The target is the enzyme 5-hydroxyisourate hydrolase: MSNQGAAPQRSRITTHVLDSTSGRPAEGVTVELSAHEGDGWRRLDAAATDADGRVTRIGPEVLPAGDYRLRFDTAAYFAARGVEAFYPEVVLTFHVADDGRHVHAPLLLSPFAYSTYRGS

The starting binder is a nanobody: AVQLQASGGGFVQPGGSLRLSCAASGFDDFRYFDGWFRQAPGKEREFVSAIIYLTGITYYADSVKGRFTISRDNSKNTVYLQMNSLRAEDTATYYCARLDTRYYLNIRDPSSYDVWGQGTQVTVSS

In silico complex, binder last:
């Protein structure tokens, strides 16, 4: 049964990447979502950050409780810009509870440093 | 190891179009750009375009932007360069190449690319 007005505006997990050196959104960062399964991780989806530095839709509509990773291909982002950078990628691991709450996991990104926090 | 095979070059009039293909074979574990470069006689190899494997984000040299389109068919493991509105200055040998993003510095620098296809000649002349 489809319902045109019921589709979520955003996925359960979202992210936002800011380039900390410019203070601007980081457009064109490849982001992969994976779920913890057994001894490893299964890729669920991938998306690129948009012009505002955001991924607003990634992963399936139903997301079981468990541990998840966002992998940011930050080396490719800096490579496209000819900028030397230290990290080959950034991987954020977090738990998604069986409570329906949205998870926003932003990344503040520089060539030789990064930080993250739990957003809203 | 990955091997790349470029094809589709030929002779074309100014204003015409041509589509190059770069087929990849062999195992590849994946964090890469595929790029196109070109080299005219007596000149250095120069960047034309690149595409990132996983999400398909594309990049172009200023001289080709709006005229050339890079794309990828994952089921055939093949990268294409659609060249429209061709000009005499596009005459060159075209090479495809692959860059592993884990080791990389600059997609526009040929020395960053580890794997190269054989060249295919494009000649634009009236």
């Amino acid at each position: 049964m489809s319902n045109q007005g019921a589709a979520p505006q955003r996925s359960r997990i979202t992210t936002h990447v800011l380039d900390s050196t410019s203070g601007r959104p980081a457009e064109g960062v490849t982001v992969e979502l994976s779920a913890h399964e057994g001894d490893g991780w299964r890729r669920l989806d991938a998306a690129a950050t948009d012009a505002d530095g955001r991924v607003t839709r990634i992963g399936p509509e139903v997301l079981p409780a468990g541990d998840y990773r966002l992998r940011f291909d930050t080396a490719a982002y800096f490579a496209a810009r000819g900028v030397e950078a230290f990290y080959p990628e950034v991987v954020l691991t977090f738990h998604v509870a069986d409570d329906g709450r949205h998870v926003h996991a932003p990344l503040l990104l520089s060539p030789f440093a990064y930080s993250t926090y739990r957003g809203s | 190891a990955v091997q790349l095979q470029a094809s589709g070059g030929g002779f074309v009039q100014p204003g015409g179009s041509l589509r190059l293909s770069c087929a990849a074979s062999g195992f590849d574990d994946f964090r890469y750009f595929d790029g196109w470069f070109r080299q005219a006689p007596g000149k250095e190899r120069e960047f034309v375009s690149a595409i990132i494997y996983l999400t398909g984000i594309t990049y172009y040299a200023d001289s080709v932007k709006g005229r050339f389109t890079i794309s990828r068919d994952n089921s055939k493991n093949t990268v294409y360069l659609q060249m429209n509105s061709l000009r005499a200055e596009d005459t060159a040998t075209y090479y495809c190449a692959r860059l592993d993003t884990r080791y990389y510095l600059n997609i526009r620098d040929p020395s960053s690319y580890d794997v190269w296809g054989q060249g295919t000649q494009v000649t634009v002349s009236s």

The site of interest has three parts. The target's strands supply a patch of small residues (Gly28, Thr30 and Ala46 to Ala48) and the charged Glu32, Arg43 and Arg71. A helical surface presents Ala75, Ala76, Ala79 and Ala80, and loops add Asp73, Gly82, Val83, Pro88 and Glu89.

All structures and outcomes here are computed predictions, untested by experiment. Each design makes one swap in a binding loop of the nanobody (CDR1, CDR2 or CDR3) and is compared with the best design so far, called the reference. The first reference is the starting nanobody, which cannot be placed on the target with confidence.

## Design 1: Arg31→Leu

With Arg31→Leu installed in CDR1, the nanobody is predicted to be an inferior binder. A long, positively charged side chain gives way to a shorter hydrophobic one. Neither version has a reliable position on the target, so no contact can explain the decline, and Arg31 stays.

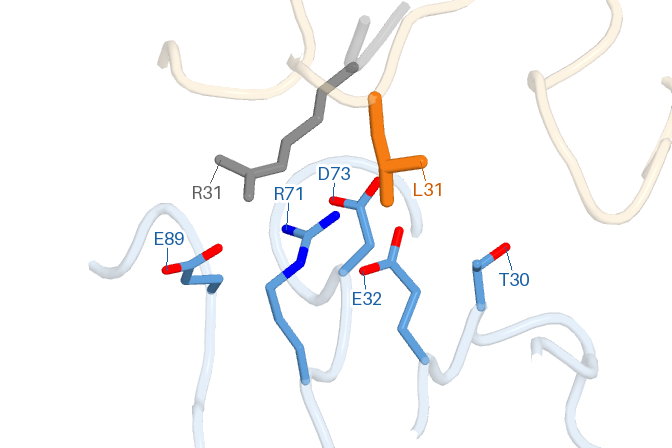
Arg31→Leu, with the old side chain in gray, the new one in orange and target residues Thr30, Glu32, Arg71, Asp73 and Glu89 in blue. Dashes in these pictures mark polar contacts in a single prediction; the discussion ignores those that don't recur across predictions.

## Design 2: Ile107→Tyr

Introducing Ile107→Tyr into CDR3 lowers the predicted affinity. Tyrosine offers an aromatic ring and a hydroxyl, both often useful at antibody interfaces, but the binder's placement remains uncertain and the swap is dropped.

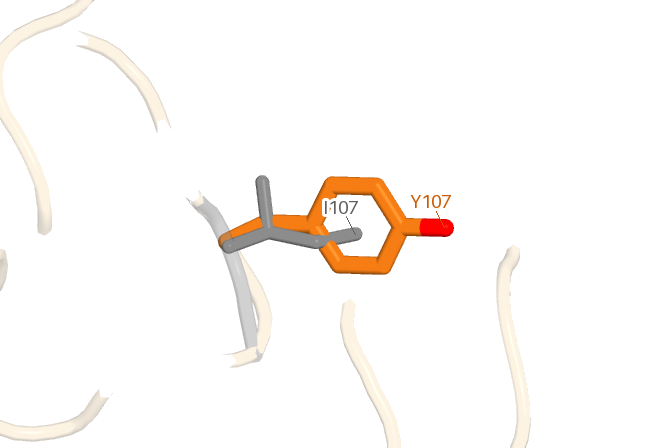
Ile107→Tyr, with the old binder laid onto the new pose and no target residue near enough to draw.

## Design 3: Arg31→Glu

Set against the reference, Arg31→Glu is predicted to underperform. Reversing this CDR1 charge, like removing it, yields no dependable model of the complex, so the structural cause is unknown. Arginine is retained.

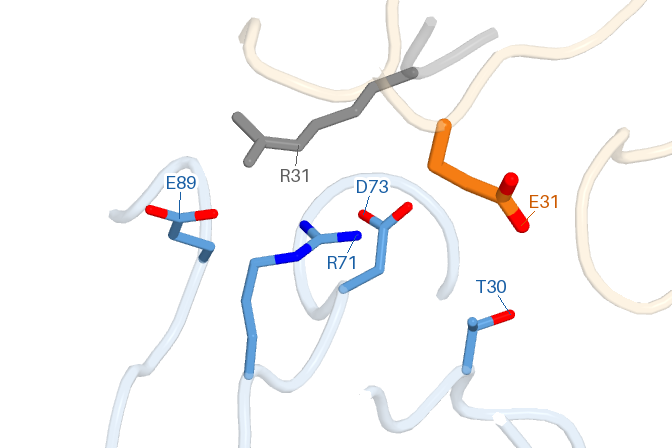
Arg31→Glu beside target residues Thr30, Arg71, Asp73 and Glu89.

## Design 4: Ile52→Phe

The Ile52→Phe variant is expected to bind the target less well than the reference. This CDR2 position stays hydrophobic but becomes larger and flatter. There is no trustworthy interface to inspect before or after, and the swap is discarded.

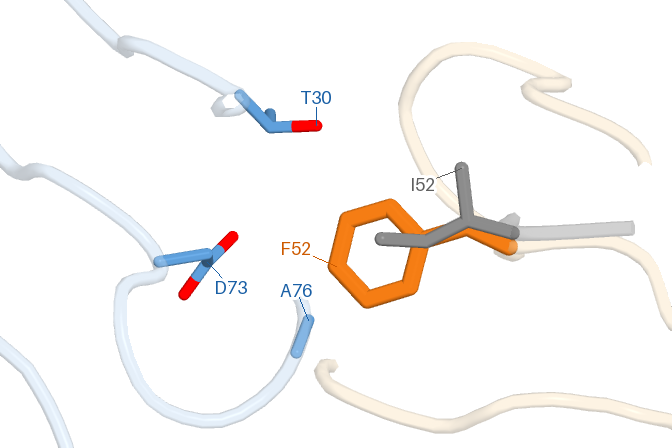
Ile52→Phe with target residues Thr30, Asp73 and Ala76.

## Design 5: Ile107→Asn

With Ile107→Asn in place, the modelled binder is inferior to the reference. A small polar amide thus joins the large aromatic ring as an unhelpful replacement in CDR3. The binding geometry is still unresolved, and Ile107 remains.

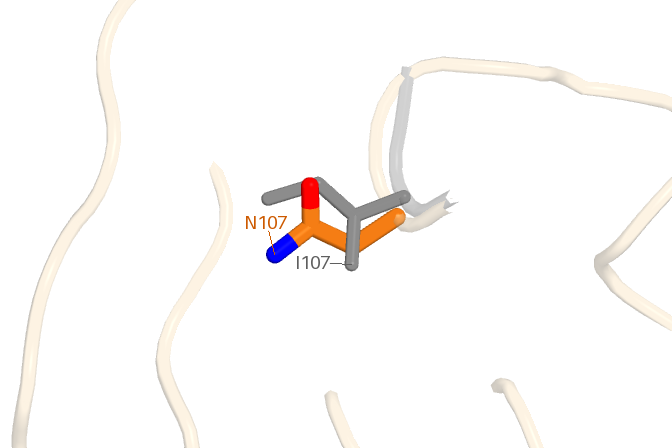
Ile107→Asn, with the old binder superimposed on the new pose and no target residue within drawing range.

## Design 6: Asn106→Ser

Introducing Asn106→Ser decreases the computed affinity. Serine keeps this CDR3 position polar while shortening its reach. Neither design docks convincingly enough to show why that matters, so the reference stands.

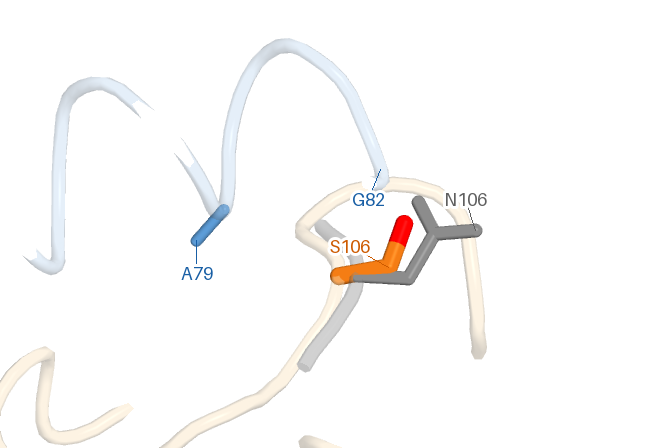
Asn106→Ser near target residues Ala79 and Gly82.

## Design 7: Thr101→Asn

Compared with the reference, Thr101→Asn falls short in predicted binding. The swap trades a branched, hydroxyl-bearing side chain in CDR3 for an amide, without settling where the nanobody sits. The starting sequence remains the reference.

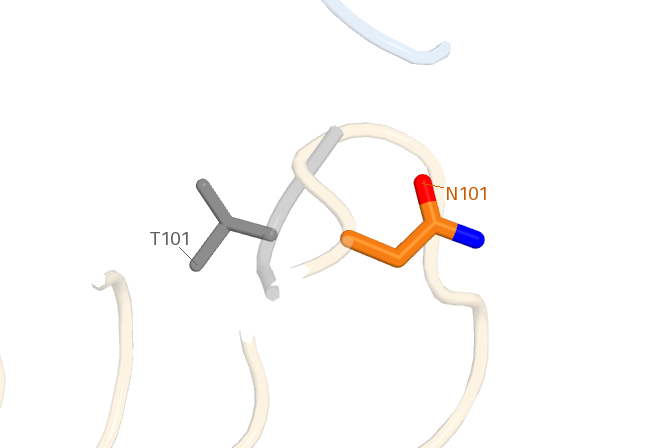
Thr101→Asn, with the old binder overlaid on the new pose and no target residue close enough to show.

## Design 8: Leu105→Lys

The Leu105→Lys variant is predicted to be a far better binder than the reference. For the first time the nanobody takes up a well-defined position on the target, yet the new CDR3 lysine only grazes the target's Ala79.

So slight a contact does not explain so large a gain. One possibility is that this position lies at the wet rim of the interface, where a flexible, charged side chain is more comfortable than a hydrophobic one. The swap may also change the shape that CDR3 prefers. Lys105 is carried forward, and contacts can now be compared.

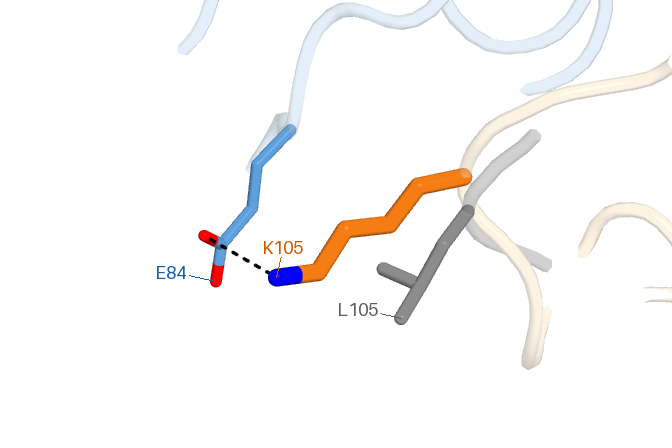
Leu105→Lys with target residue Glu84.

## Design 9: Thr55→Val

With Thr55→Val installed in CDR2, the nanobody is predicted to be a superior binder. The old threonine hydrogen-bonds to the target's Thr30 and rests against Thr30, Ala46, Ala47 and Ala48. Valine keeps that packing but gives up the hydrogen bond, and the binder's neighboring Leu54 also loses its contact with target Thr30.

Valine has nearly the shape of threonine, with a methyl in place of the hydroxyl. The likely lesson is that this alanine-rich patch prefers a nonpolar partner. A hydroxyl must shed water to enter an interface, and a hydrogen bond does not always repay that cost. Val55 joins Lys105 in the reference.

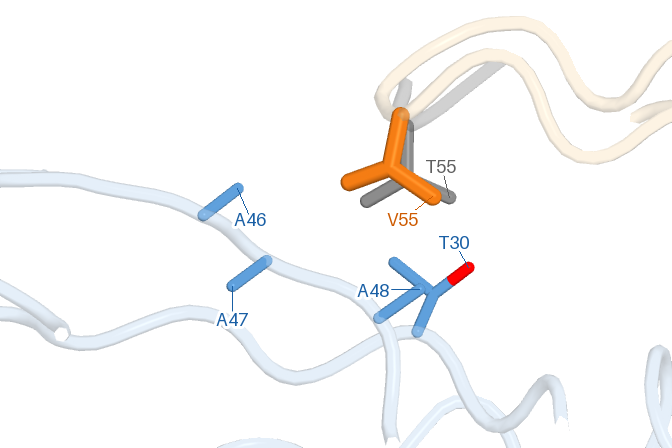
Thr55→Val against target residues Thr30, Ala46, Ala47 and Ala48.

## Design 10: Asn106→Ser

Introducing Asn106→Ser into the updated reference reduces its predicted affinity, as it does for the starting sequence. Asparagine lies against the target's Gly82, whereas serine only brushes Gly82 and Ala79. Glycine has no side chain to extend toward a partner, so the binder must supply the reach, and serine is probably too short. Asn106 stays.

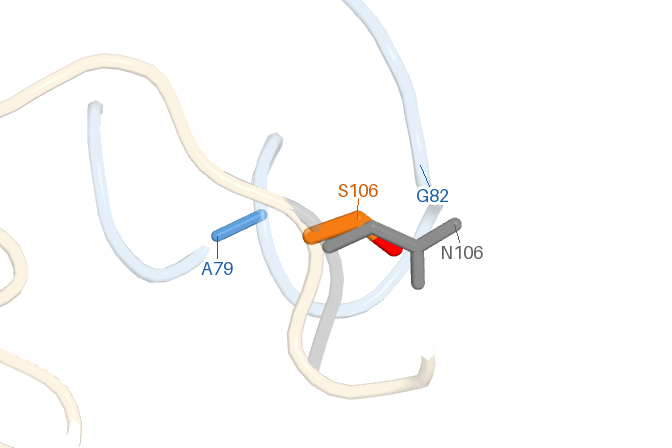
Asn106→Ser alongside target residues Ala79 and Gly82.

## Design 11: Arg31→Pro

Set against the reference, Arg31→Pro is predicted to perform about equally. The binder's arginine forms a salt bridge with target Glu89 and contacts Asp73 and Arg71, which brings it close to the positive charge of the latter. Proline retains only the contact with Asp73.

The swap removes an attraction and a repulsion together, and the two may partly cancel. Proline's ring could also compensate by stiffening CDR1. With no clear gain, the reference keeps Arg31.

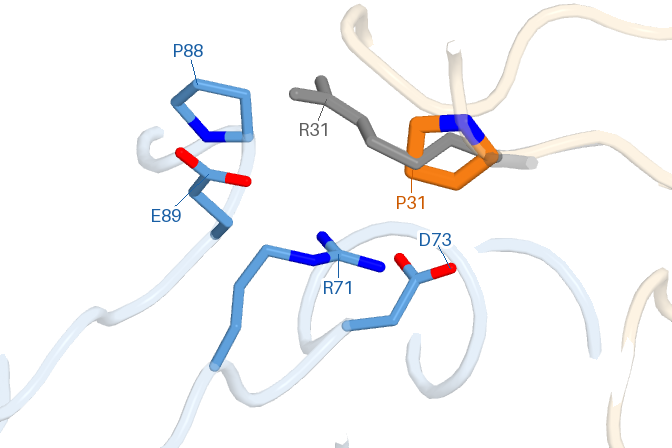
Arg31→Pro among target residues Arg71, Asp73, Pro88 and Glu89.

## Design 12: Ile57→Leu

The Ile57→Leu variant is expected to bind about as well as the reference. Both isomers reach from CDR2 to cover the target's Gly28 and Ala48. These small residues seem to accept a hydrophobic partner of this size with either branching pattern. The reference is unchanged.

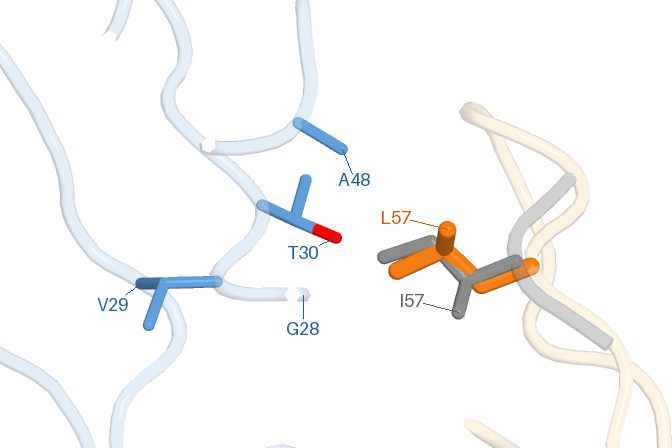
Ile57→Leu with target residues Gly28, Val29, Thr30 and Ala48.

## Design 13: Ile107→Leu

With Ile107→Leu installed, the nanobody is modelled as a poorer binder. Either residue sits against the target's Ala79 and Ala80 and makes a backbone-to-backbone hydrogen bond with Ala79, so the contacts do not separate them.

Isoleucine branches closer to the backbone, which may help hold CDR3 in shape or fit the helix more closely. That would agree with the earlier results for tyrosine and asparagine, which also lack this branch. An exchange tolerated at position 57 is unfavorable here, and Ile107 is kept.

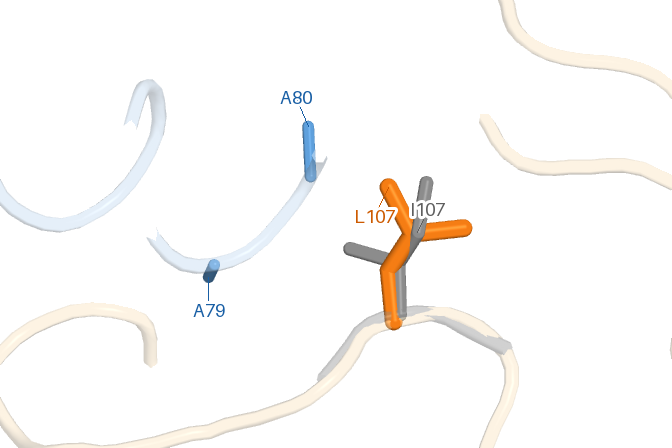
Ile107→Leu beside target residues Ala79 and Ala80.

## Design 14: Arg31→Val

Introducing Arg31→Val weakens predicted binding. Like proline, valine touches only the target's Asp73, losing both the salt bridge to Glu89 and the close approach to Arg71.

Since proline holds level with the same contacts, the missing salt bridge cannot be the whole explanation. Perhaps proline offers a conformational benefit that valine lacks, as do the leucine and glutamate tried earlier. Arg31 again stays.

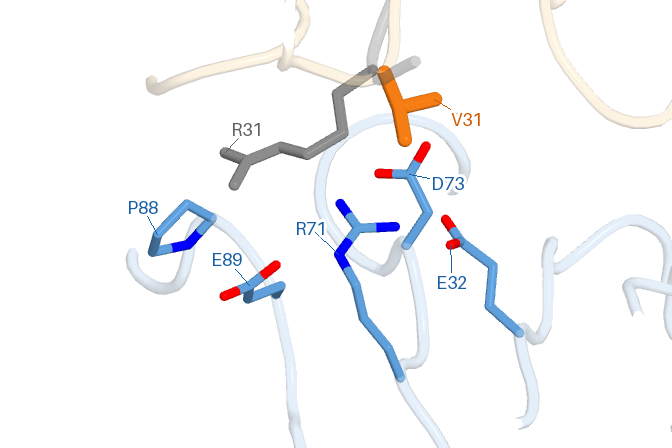
Arg31→Val with target residues Glu32, Arg71, Asp73, Pro88 and Glu89.

## Design 15: Tyr59→Phe

Compared with the reference, Tyr59→Phe underperforms by a wide margin in predicted binding. Both rings extend from CDR2 to lie on the target's Ala80, and they differ only in the tyrosine hydroxyl.

No hydrogen bond from that hydroxyl to the target is seen, so the contacts leave the large loss unexplained. It might support the binder's own loops or keep an exposed ring edge compatible with water. Removing a hydroxyl helps at position 55, but evidently that is no general rule. Tyr59 is retained.

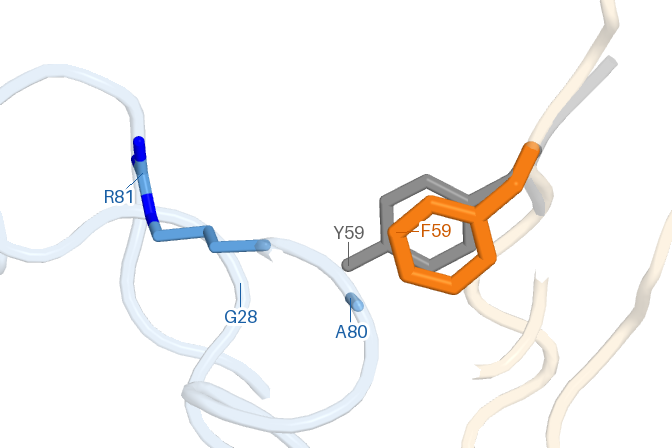
Tyr59→Phe near target residues Gly28, Ala80 and Arg81.

## Design 16: Thr101→Ala

The Thr101→Ala variant is predicted to be a worse binder than the reference. Both CDR3 residues touch the target's Ala76, but alanine offers less surface and no hydroxyl. Asparagine is also unfavorable here in the starting sequence, which suggests that threonine's particular combination of shape and polarity matters. The swap is not kept.

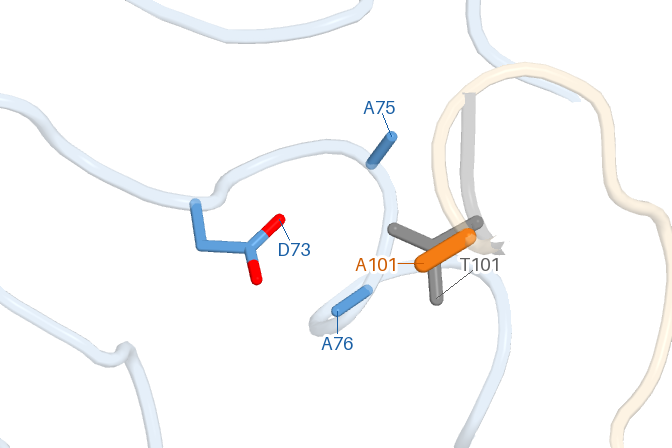
Thr101→Ala with target residues Asp73, Ala75 and Ala76.

## Design 17: Asn106→Gln

With Asn106→Gln in place, the nanobody is expected to be a far inferior binder. Asparagine fits against the target's Gly82, but with glutamine the complex can no longer be modelled reliably.

The amide is the same and the chain only one methylene longer. Taken together with serine, this suggests a narrow tolerance for length, although no specific clash can be identified. Asn106 remains in the reference.

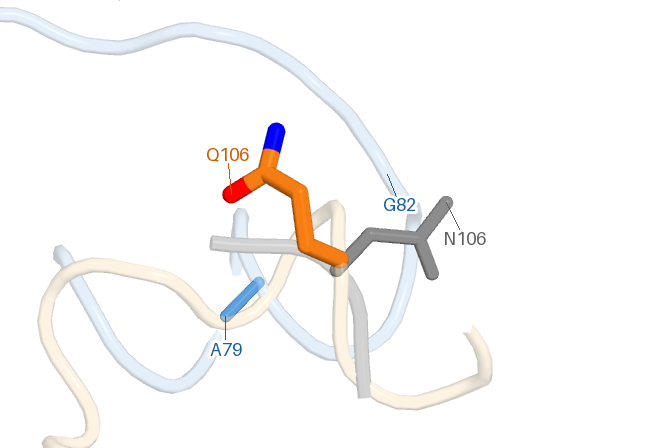
Asn106→Gln, with the variant laid onto the earlier design's pose beside target residues Ala79 and Gly82.

## Design 18: Tyr104→Ala

Introducing Tyr104→Ala into CDR3 increases the predicted affinity. The tyrosine leans on the target's Val83 and Glu84, whereas alanine makes only glancing contact with Ala75 and Ala79 on the helix.

The new contacts seem too light to account for the gain. Removing the bulky ring may instead let the rest of CDR3 settle more comfortably on the target. A side chain can make contacts and still be a net liability. Ala104 is carried forward.

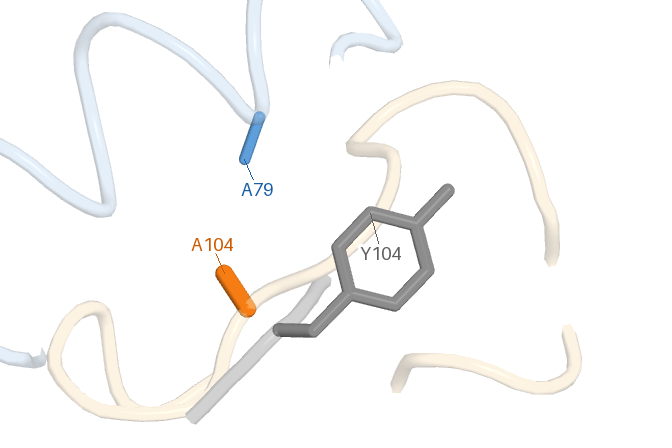
Tyr104→Ala, with the old binder laid onto the new pose next to target residue Ala79.

## The resulting binder

The best design overall is Thr55→Val/Tyr104→Ala/Leu105→Lys: AVQLQASGGGFVQPGGSLRLSCAASGFDDFRYFDGWFRQAPGKEREFVSAIIYLVGITYYADSVKGRFTISRDNSKNTVYLQMNSLRAEDTATYYCARLDTRYAKNIRDPSSYDVWGQGTQVTVSS

It is predicted to bind far better than the starting nanobody, and its interface is modelled with confidence.

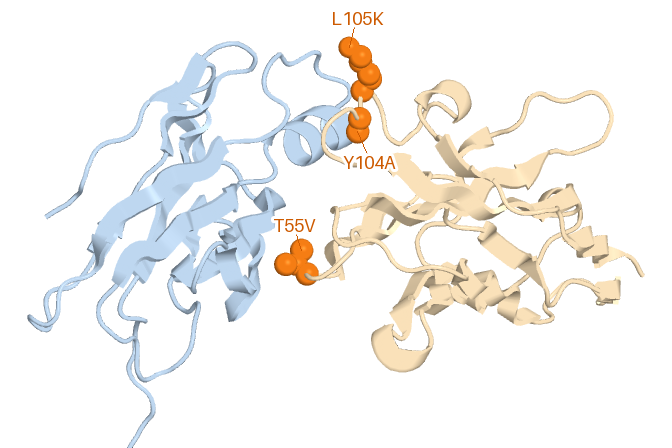
The whole final complex, with the target in pale blue, the binder in pale orange and the side chains of Thr55→Val/Tyr104→Ala/Leu105→Lys as orange spheres.

## What this target wants

On the target's strands, the predictions favor medium-sized hydrophobic side chains from CDR2. The binder's Val55 covers target Thr30 and Ala46 to Ala48, and either isoleucine or leucine at position 57 covers target Gly28 and Ala48. The binder's Leu54, never varied, lies against target Glu32, Arg43 and Ala46.

Around the helix, the preferences are stricter. The binder's Tyr59 meets target Ala80, its Ile107 meets Ala79 and Ala80, and its Asn106 does better than a shorter or longer polar residue. In the final model the binder's Thr101 hydrogen-bonds to target Asp73 and joins the binder's Phe33 against target Ala76. The binder's Arg102 and Tyr103, both untested, rest on target Pro88.

At the charged patch, the final model has the binder's Arg31 forming salt bridges with target Glu32, Asp73 and Glu89, despite the nearby Arg71. Of the replacements tried, only proline matches it.

Finally, the predictions favor alanine over tyrosine at binder position 104 and lysine over leucine at 105, although both preferred residues hardly touch the target. They argue against leucine, valine or glutamate at 31, against phenylalanine at 52 and against the replacements tried at 101 and 107. The swaps most to be avoided are two that look conservative: removing the hydroxyl of Tyr59 and lengthening Asn106.